Biochemist: Which surface of the target does this nanobody cover? The target is an HPt domain-containing protein from an unclassified Mortierella.

Target sequence: MDDEDEFSKNLVHNYFEQAQSAFDDMDAAMSSSDLAALSRLGHFLKGSSAQLGVLKVKASCEKLQYYGQGKDAQGQHSHISNEEAEKQIRILLVQMRREYDEAESYLRDFYREESPLSQE

Starting nanobody: QVQLQESGGGLVQAGDSLRLSCTTSGSAIIGRSMGWFRQAPGEEREFGASIDSDGNTNYADSVKGRFTISRDNAKNTVYLQMNSLKAEDTAVYYCAAFGIIGGVGVDGVRYWGQGTQVTVSS

This is the structural model for those sequences.
Amino acid sequence: MDDEDEFSKNLVHNYFEQAQSAFDDMDAAMSSSDLAALSRLGHFLKGSSAQLGVLKVKASCEKLQYYGQGKDAQGQHSHISNEEAEKQIRILLVQMRREYDEAESYLRDFYREESPLSQE
Amino acid sequence: QVQLQESGGGLVQAGDSLRLSCTTSGSAIIGRSMGWFRQAPGEEREFGASIDSDGNTNYADSVKGRFTISRDNAKNTVYLQMNSLKAEDTAVYYCAAFGIIGGVGVDGVRYWGQGTQVTVSS
């Protein structure tokens, strides 16, 4: 019985869906300039990413958490304006999506899953 | 695109039971709290029940003990079992998917269903 492999596949599959939901909600928070929501969303996805060892996404989520709190990328109080935080977050979300796409591809290959169909 | 579709509404007598279902398109139910709201004619939409991704539930006082929310993630479906229905339960019932972050009030809903009418006659 290979229950550990099935458990790991389910955990990874849930991560893919959680990440997509988190990205959707991050886009909505950006549209409303809700920095507090972006910080909490960063914290959420950081935890999920850490659980699976998705280290690049985890690190980017940590920066998102800090920018949403008005801190710099290292988590120090820098008194950046909300406008500057939003600018940095916009750049970061592009990077984070690329990092996530790389991780998704790696994890699907590791578990011998097909890449997601883009349509049809 | 997330779509929520309710079913199971109808006309019943006071004291009857009904079970509402809410089926989501895709897998958006996973990782989200889900809920049921209701809106009587001329009233604001009000919270009825919620269930988080771990299965923990919350209920409005007006329905506690009579309604039970549940979820079946394998079927992408949320249910509302409504027992001991009263005329005051007459409303359009809406399935809701909450944002990953935020409360379970109306302002926390990310996606709404179209609603299903429940009418309880005395």

Structural biologist: It covers a helical face, with acidic Glu17 and Asp25 near Ser21, and hydrophobic Leu41 and Phe44 beside Arg40. The nanobody meets it through CDR1 and CDR3. Numbering is sequential along each chain, with no antibody scheme. Every structure and every effect on binding here is computed, from a prediction model's assessment of the interface, and none is measured.

Biochemist: What does p.Ile100Leu/p.Ile101Leu do to the nanobody?

Structural biologist: Both sit in CDR3. Ile100 rests against the target's Ser21, Leu41 and Phe44, its backbone hydrogen-bonded to Asp25, while Ile101 contacts Arg40 and Leu41. The mutant ranks worse, so the starting design remains our template, the best so far. No reliable pose emerges; leucine's different branching may fit poorly at either position.

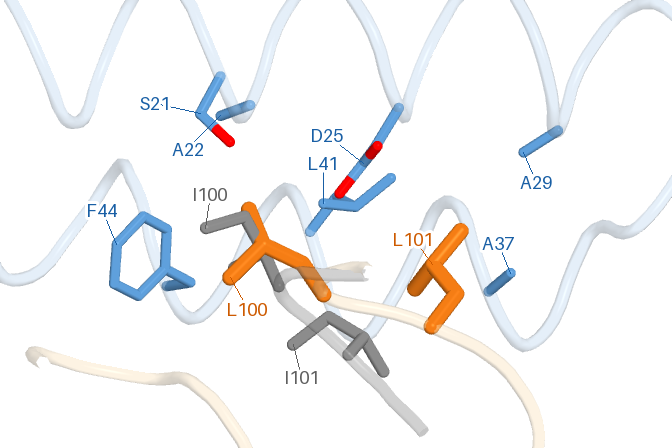
The p.Ile100Leu/p.Ile101Leu mutations, with old side chains gray, new ones orange, and target residues including Asp25, Leu41 and Phe44 blue. Only one of the repeated predictions is pictured each time, with dashes for its possible hydrogen bonds; some don't hold up in repeat predictions, and the text doesn't count them.

Biochemist: And p.Ile30Lys?

Structural biologist: Ile30, in CDR1, lies against target Glu17. This mutant comes out ahead in the prediction and becomes the template. Lys30 keeps that contact and adds a hydrogen bond from its backbone to target Ser21, which now packs with binder Arg32 instead of Ile100. A positive charge plausibly suits the acidic neighbour.

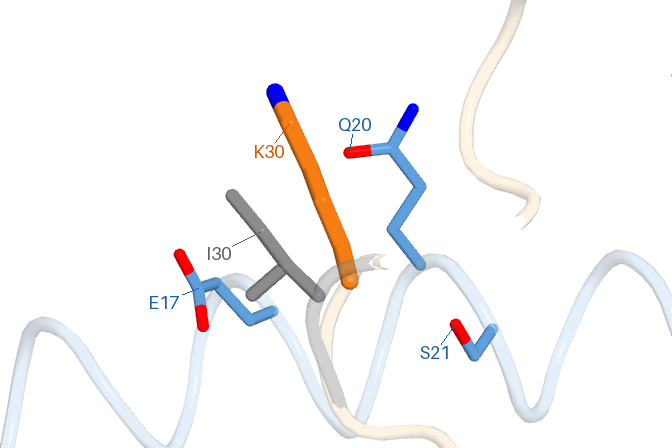
The p.Ile30Lys mutation beside target Glu17, Gln20 and Ser21.

Biochemist: What about p.Ser27Trp?

Structural biologist: In this template, CDR1's Ser27 hydrogen-bonds to target Asp24, having initially reached Glu17. Tryptophan scores far below it. The model cannot place the nanobody with confidence, perhaps because the bulky ring crowds the helix and removes the hydroxyl.

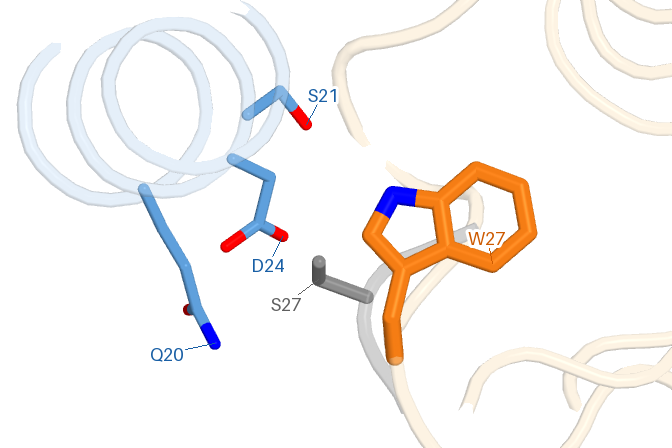
The p.Ser27Trp mutation with target Gln20, Ser21 and Asp24.

Biochemist: How does p.Arg32Asn fare?

Structural biologist: Arg32, also in CDR1, forms a salt bridge with target Asp25, touches Ser21 and hydrogen-bonds to its backbone. The mutation is predicted to weaken binding greatly, leaving the pose uncertain. Asparagine probably lacks the reach and charge needed here.

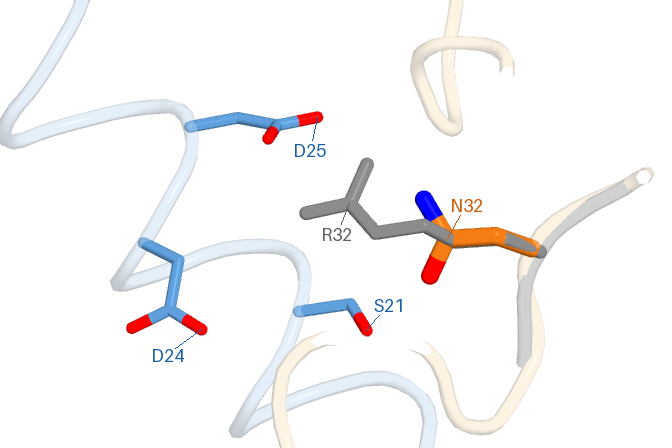
The p.Arg32Asn mutation near target Ser21, Asp24 and Asp25.

Biochemist: And p.Ile100Asn/p.Val106Ala?

Structural biologist: Ile100 now contacts target Ala22 and Phe44, keeping its backbone bond to Asp25; Val106, further along CDR3, has no consistent partner. The pair ranks far worse, without a dependable pose. I suspect the polar amide on a hydrophobic patch, though the two mutations aren't separated.

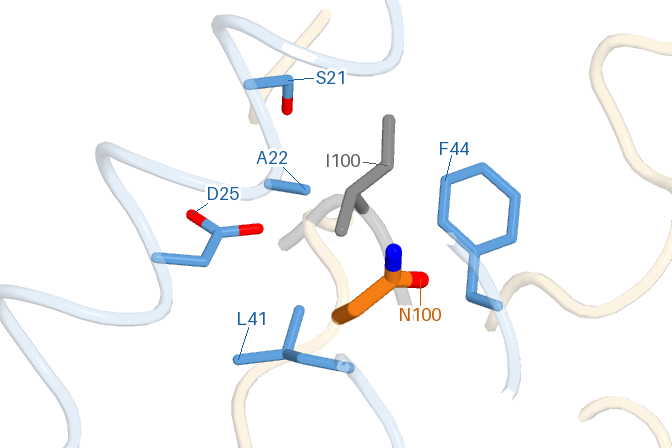
The p.Ile100Asn mutation among target Ala22, Asp25 and Phe44.

Biochemist: What happens with p.Ser27Asp?

Structural biologist: It replaces the hydroxyl bonded to target Asp24, and it comes out behind in the prediction. Asp27 makes no lasting contact with the target, likely because the two carboxylates repel.

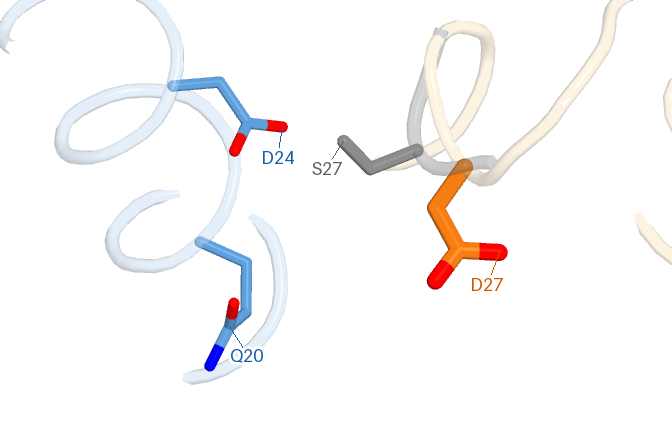
The p.Ser27Asp mutation with target Gln20 and Asp24.

Biochemist: And p.Ile101Tyr?

Structural biologist: Ile101 lies across target Arg40, Leu41 and Phe44. Tyrosine is predicted to destabilize the complex severely. There is no trustworthy pose to inspect, but the ring may be too large for that space.

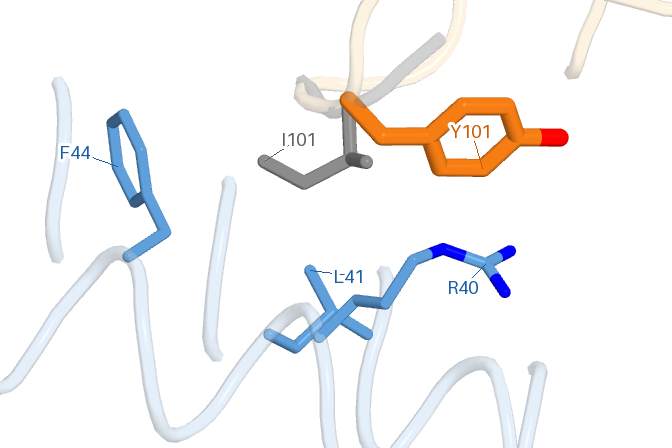
The p.Ile101Tyr mutation beside target Arg40, Leu41 and Phe44.

Biochemist: How about p.Lys30Asn/p.Arg32Lys?

Structural biologist: Lys30 contacts target Glu17 and Ser21, and Arg32 engages Ser21 and Asp25. The mutant scores far below the template, and its placement is unresolved. Losing the charge at 30, arginine's branched hydrogen-bonding head at 32, or both could be responsible.

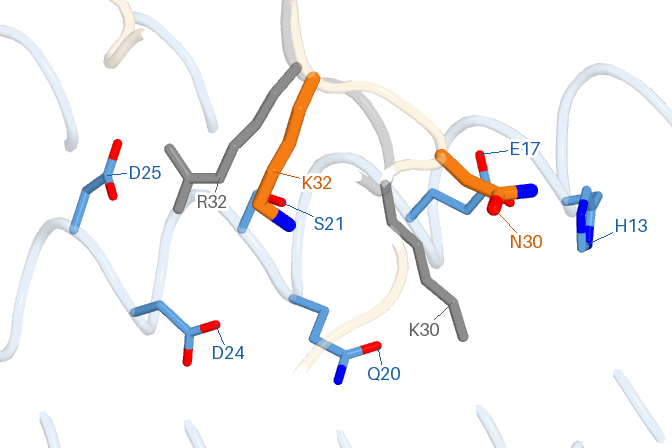
The p.Lys30Asn/p.Arg32Lys mutations with target Glu17, Ser21 and Asp25.

Biochemist: What does p.Lys30Ile/p.Ile100Thr give?

Structural biologist: It restores the original residue beside target Glu17 and alters the one against Ala22 and Phe44. It ranks far worse, with no settled pose. The reversal presumably surrenders the earlier gain, and threonine may be too polar for the patch.

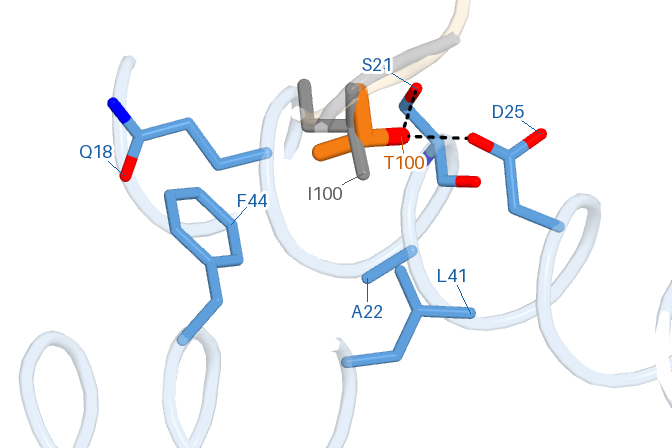
The p.Ile100Thr mutation near target Ala22, Asp25 and Phe44.

Biochemist: And p.Gly31Ser/p.Ile100Tyr?

Structural biologist: Gly31 in CDR1 only grazes target Glu17, while Ile100 sits on Ala22 and Phe44. The pair falls far behind in the prediction, and no convincing arrangement appears. Tyrosine could overfill the site, or serine could restrict a loop that needs glycine's flexibility.

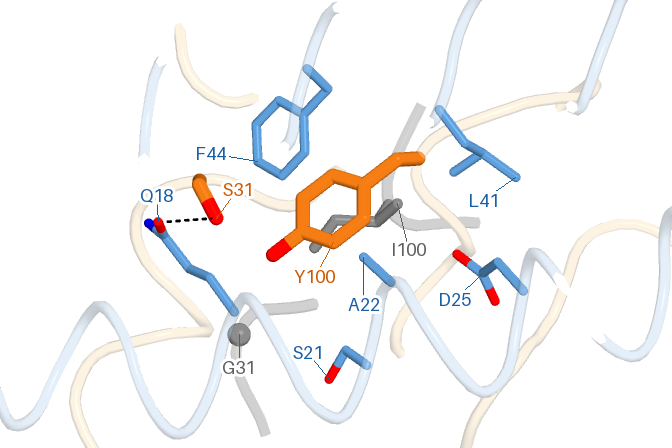
The p.Gly31Ser/p.Ile100Tyr mutations with target Ser21, Ala22 and Phe44.

Biochemist: What of p.Ser27Thr/p.Gly99Leu?

Structural biologist: Ser27 bonds to target Asp24, and CDR3's Gly99 just brushes Asp25. Together the mutations are predicted to weaken binding sharply. The pose is unreliable. There may be no room for leucine at 99, though this mutant alone cannot assign blame.

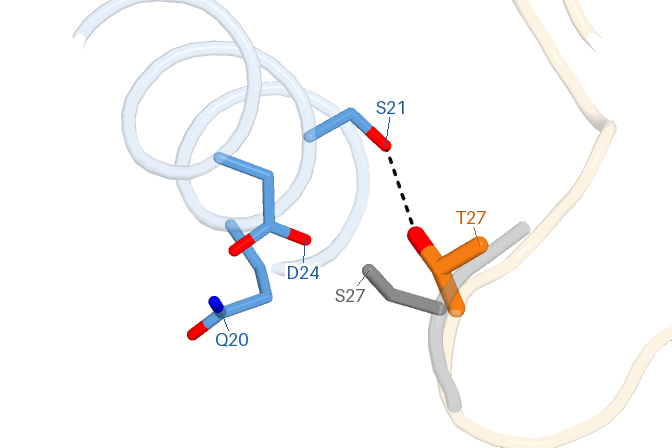
The p.Ser27Thr mutation beside target Gln20, Ser21 and Asp24.

Biochemist: And p.Tyr111Pro?

Structural biologist: Tyr111, at the end of CDR3, makes only glancing contact with target Asp24. Proline ranks far worse and leaves the complex ill-defined. So light a contact doesn't explain that; proline might distort the loop's backbone.

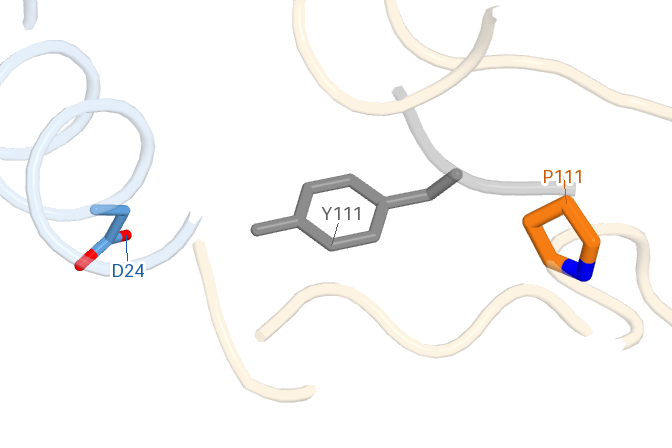
The p.Tyr111Pro mutation near target Asp24.

Biochemist: How does p.Lys30Arg/p.Ile100Val compare?

Structural biologist: Lys30 meets target Glu17 and Ser21; Ile100 meets Ala22, Phe44 and Asp25. The mutant scores above the template and replaces it. All those contacts persist, and Val100 also touches target Ser21. Valine may sit more snugly, or arginine may suit Glu17 better, but neither can be credited alone.

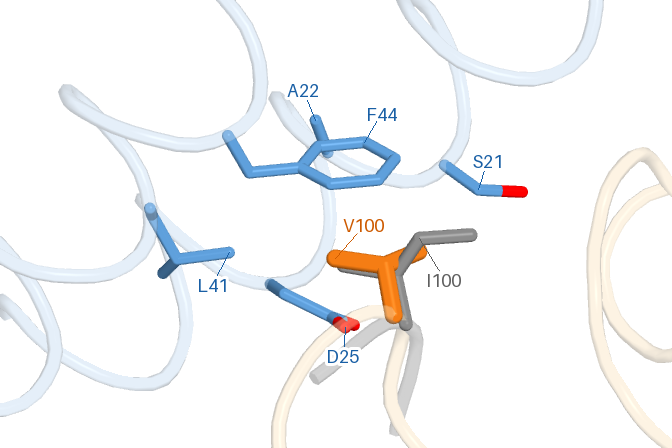
The p.Ile100Val mutation among target Ser21, Ala22, Asp25 and Phe44.

Biochemist: And p.Arg30Tyr/p.Ile101Glu?

Structural biologist: Arg30 contacts target Glu17 and Ser21, and Ile101 covers Arg40, Leu41 and Phe44. The pair ranks about level with the template, which stays. Tyr30 keeps arginine's contacts. Glu101 loses Phe44 but still lies against Arg40 and Leu41, forming a salt bridge with Arg40 while approaching the target's like-charged Asp25. Gains and costs may cancel.

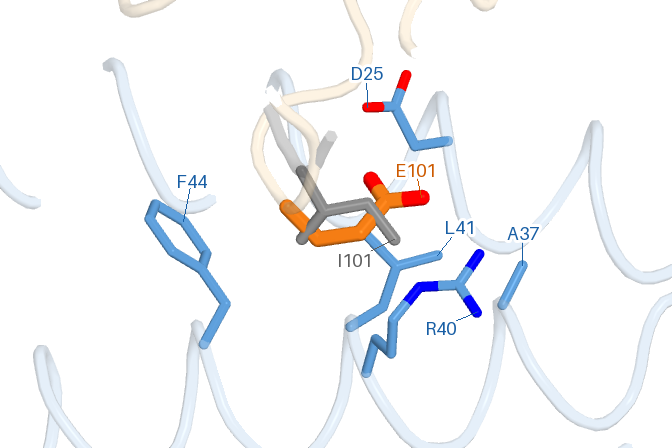
The p.Ile101Glu mutation with target Asp25, Arg40 and Leu41.

Biochemist: What about p.Val100Ala?

Structural biologist: Val100 nestles against target Ser21, Ala22 and Phe44. Alanine is predicted to destabilize the complex greatly, and no credible pose results. A lone methyl group probably leaves the site underfilled.

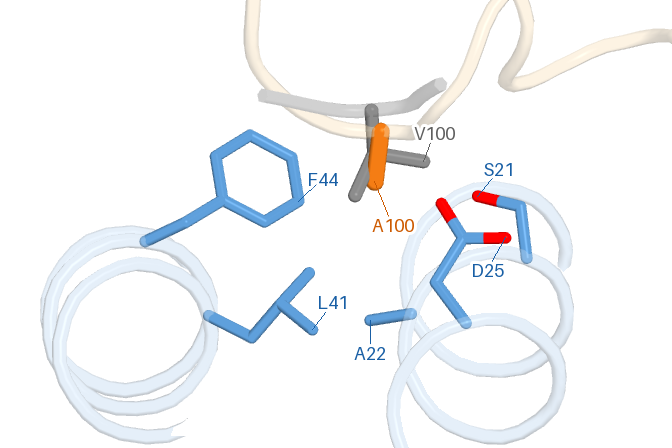
The p.Val100Ala mutation near target Ser21, Ala22 and Phe44.

Biochemist: And p.Ile101Glu by itself?

Structural biologist: Again it replaces the isoleucine on target Arg40, Leu41 and Phe44. It is predicted to strengthen binding and joins the template. Glu101 contacts Leu41 and salt-bridges Arg40, while binder Tyr111 gains a hydrogen bond to target Asp25 and contact with target Ala28. Binder Arg32 loses its packing with Ser21. The gains apparently outweigh two like-charge approaches, Glu101 to Asp25 and binder Arg110 to Arg40. By comparison, tyrosine at 30 seems to have offset this benefit earlier.

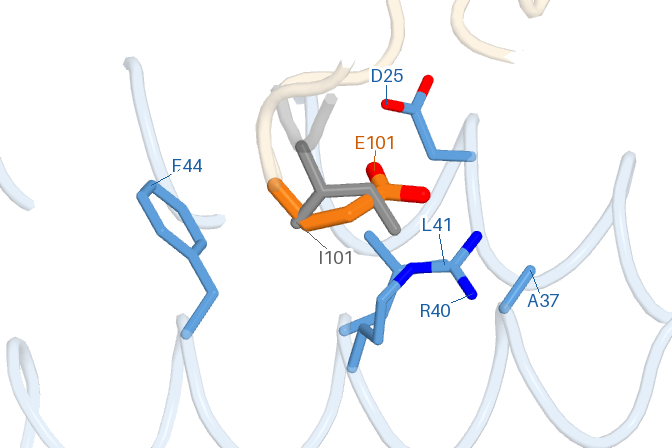
The p.Ile101Glu mutation beside target Asp25, Arg40, Leu41 and Phe44.

Biochemist: How does p.Arg32Asp/p.Arg110Ile do?

Structural biologist: Arg32 pairs with target Asp25; Arg110, in CDR3, leans on the target's Asp25 and Ala28, near Arg40. The mutant comes out far behind in the prediction, with its position in doubt. Aspartate at 32 likely turns attraction into repulsion, and losing Arg110's packing may contribute.

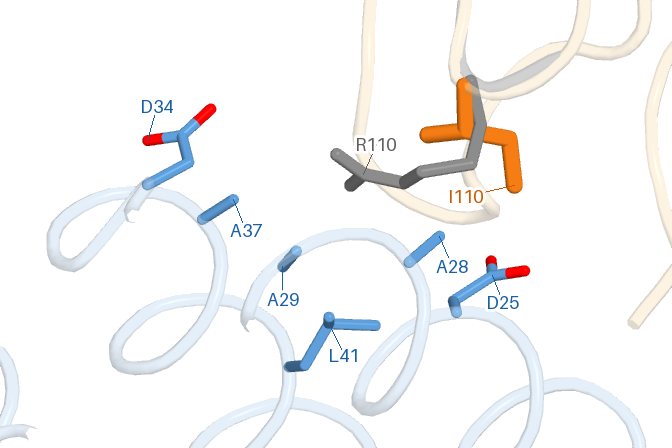
The p.Arg110Ile mutation with target Asp25, Ala28 and Ala37.

Biochemist: And p.Ser27Thr/p.Val106Glu?

Structural biologist: Ser27 hydrogen-bonds to target Asp24, and Val106 still has no regular partner. This mutant ranks better and becomes the template. Thr27 keeps the bond and adds packing against Asp24, and the binder's own Ala28 now touches target Glu17. Glu106 makes no persistent contact. Threonine's extra methyl is a plausible reason, but an indirect contribution from Glu106 cannot be excluded.

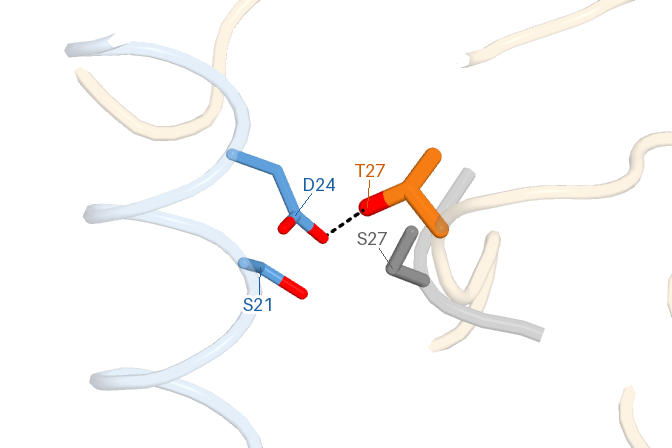
The p.Ser27Thr mutation near target Ser21 and Asp24.

Biochemist: Which design is best overall?

Structural biologist: That one, p.Ser27Thr/p.Ile30Arg/p.Ile100Val/p.Ile101Glu/p.Val106Glu relative to the start. It ranks far better than the starting nanobody, with a confidently predicted interface in which Arg30 forms a salt bridge to target Glu17.

Its sequence: QVQLQESGGGLVQAGDSLRLSCTTSGTAIRGRSMGWFRQAPGEEREFGASIDSDGNTNYADSVKGRFTISRDNAKNTVYLQMNSLKAEDTAVYYCAAFGVEGGVGEDGVRYWGQGTQVTVSS

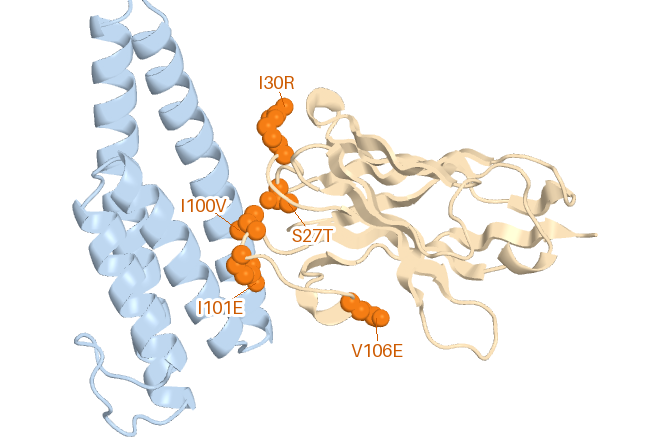
The whole final complex, with the target pale blue, the binder pale orange and side chains that differ from the start as orange spheres.

Biochemist: So what does this target want from a binder?

Structural biologist: The predictions favor complementary charges around a closely fitted hydrophobic contact. In CDR1, that means lysine or arginine at 30 facing target Glu17, arginine at 32 for Asp25, and a small hydroxyl side chain at 27 for Asp24. In CDR3, they favor valine or isoleucine at 100 against target Ala22 and Phe44, glutamate at 101 for Arg40, and keeping Arg110 and Tyr111 against target Ala28.

They disfavor a large ring or an acid at 27, alanine at 100, tyrosine at 101, proline at 111 and replacing Arg32. Polar or aromatic residues at 100 and substitutions of Gly31 or Gly99 also look risky, although that evidence comes only from paired mutations.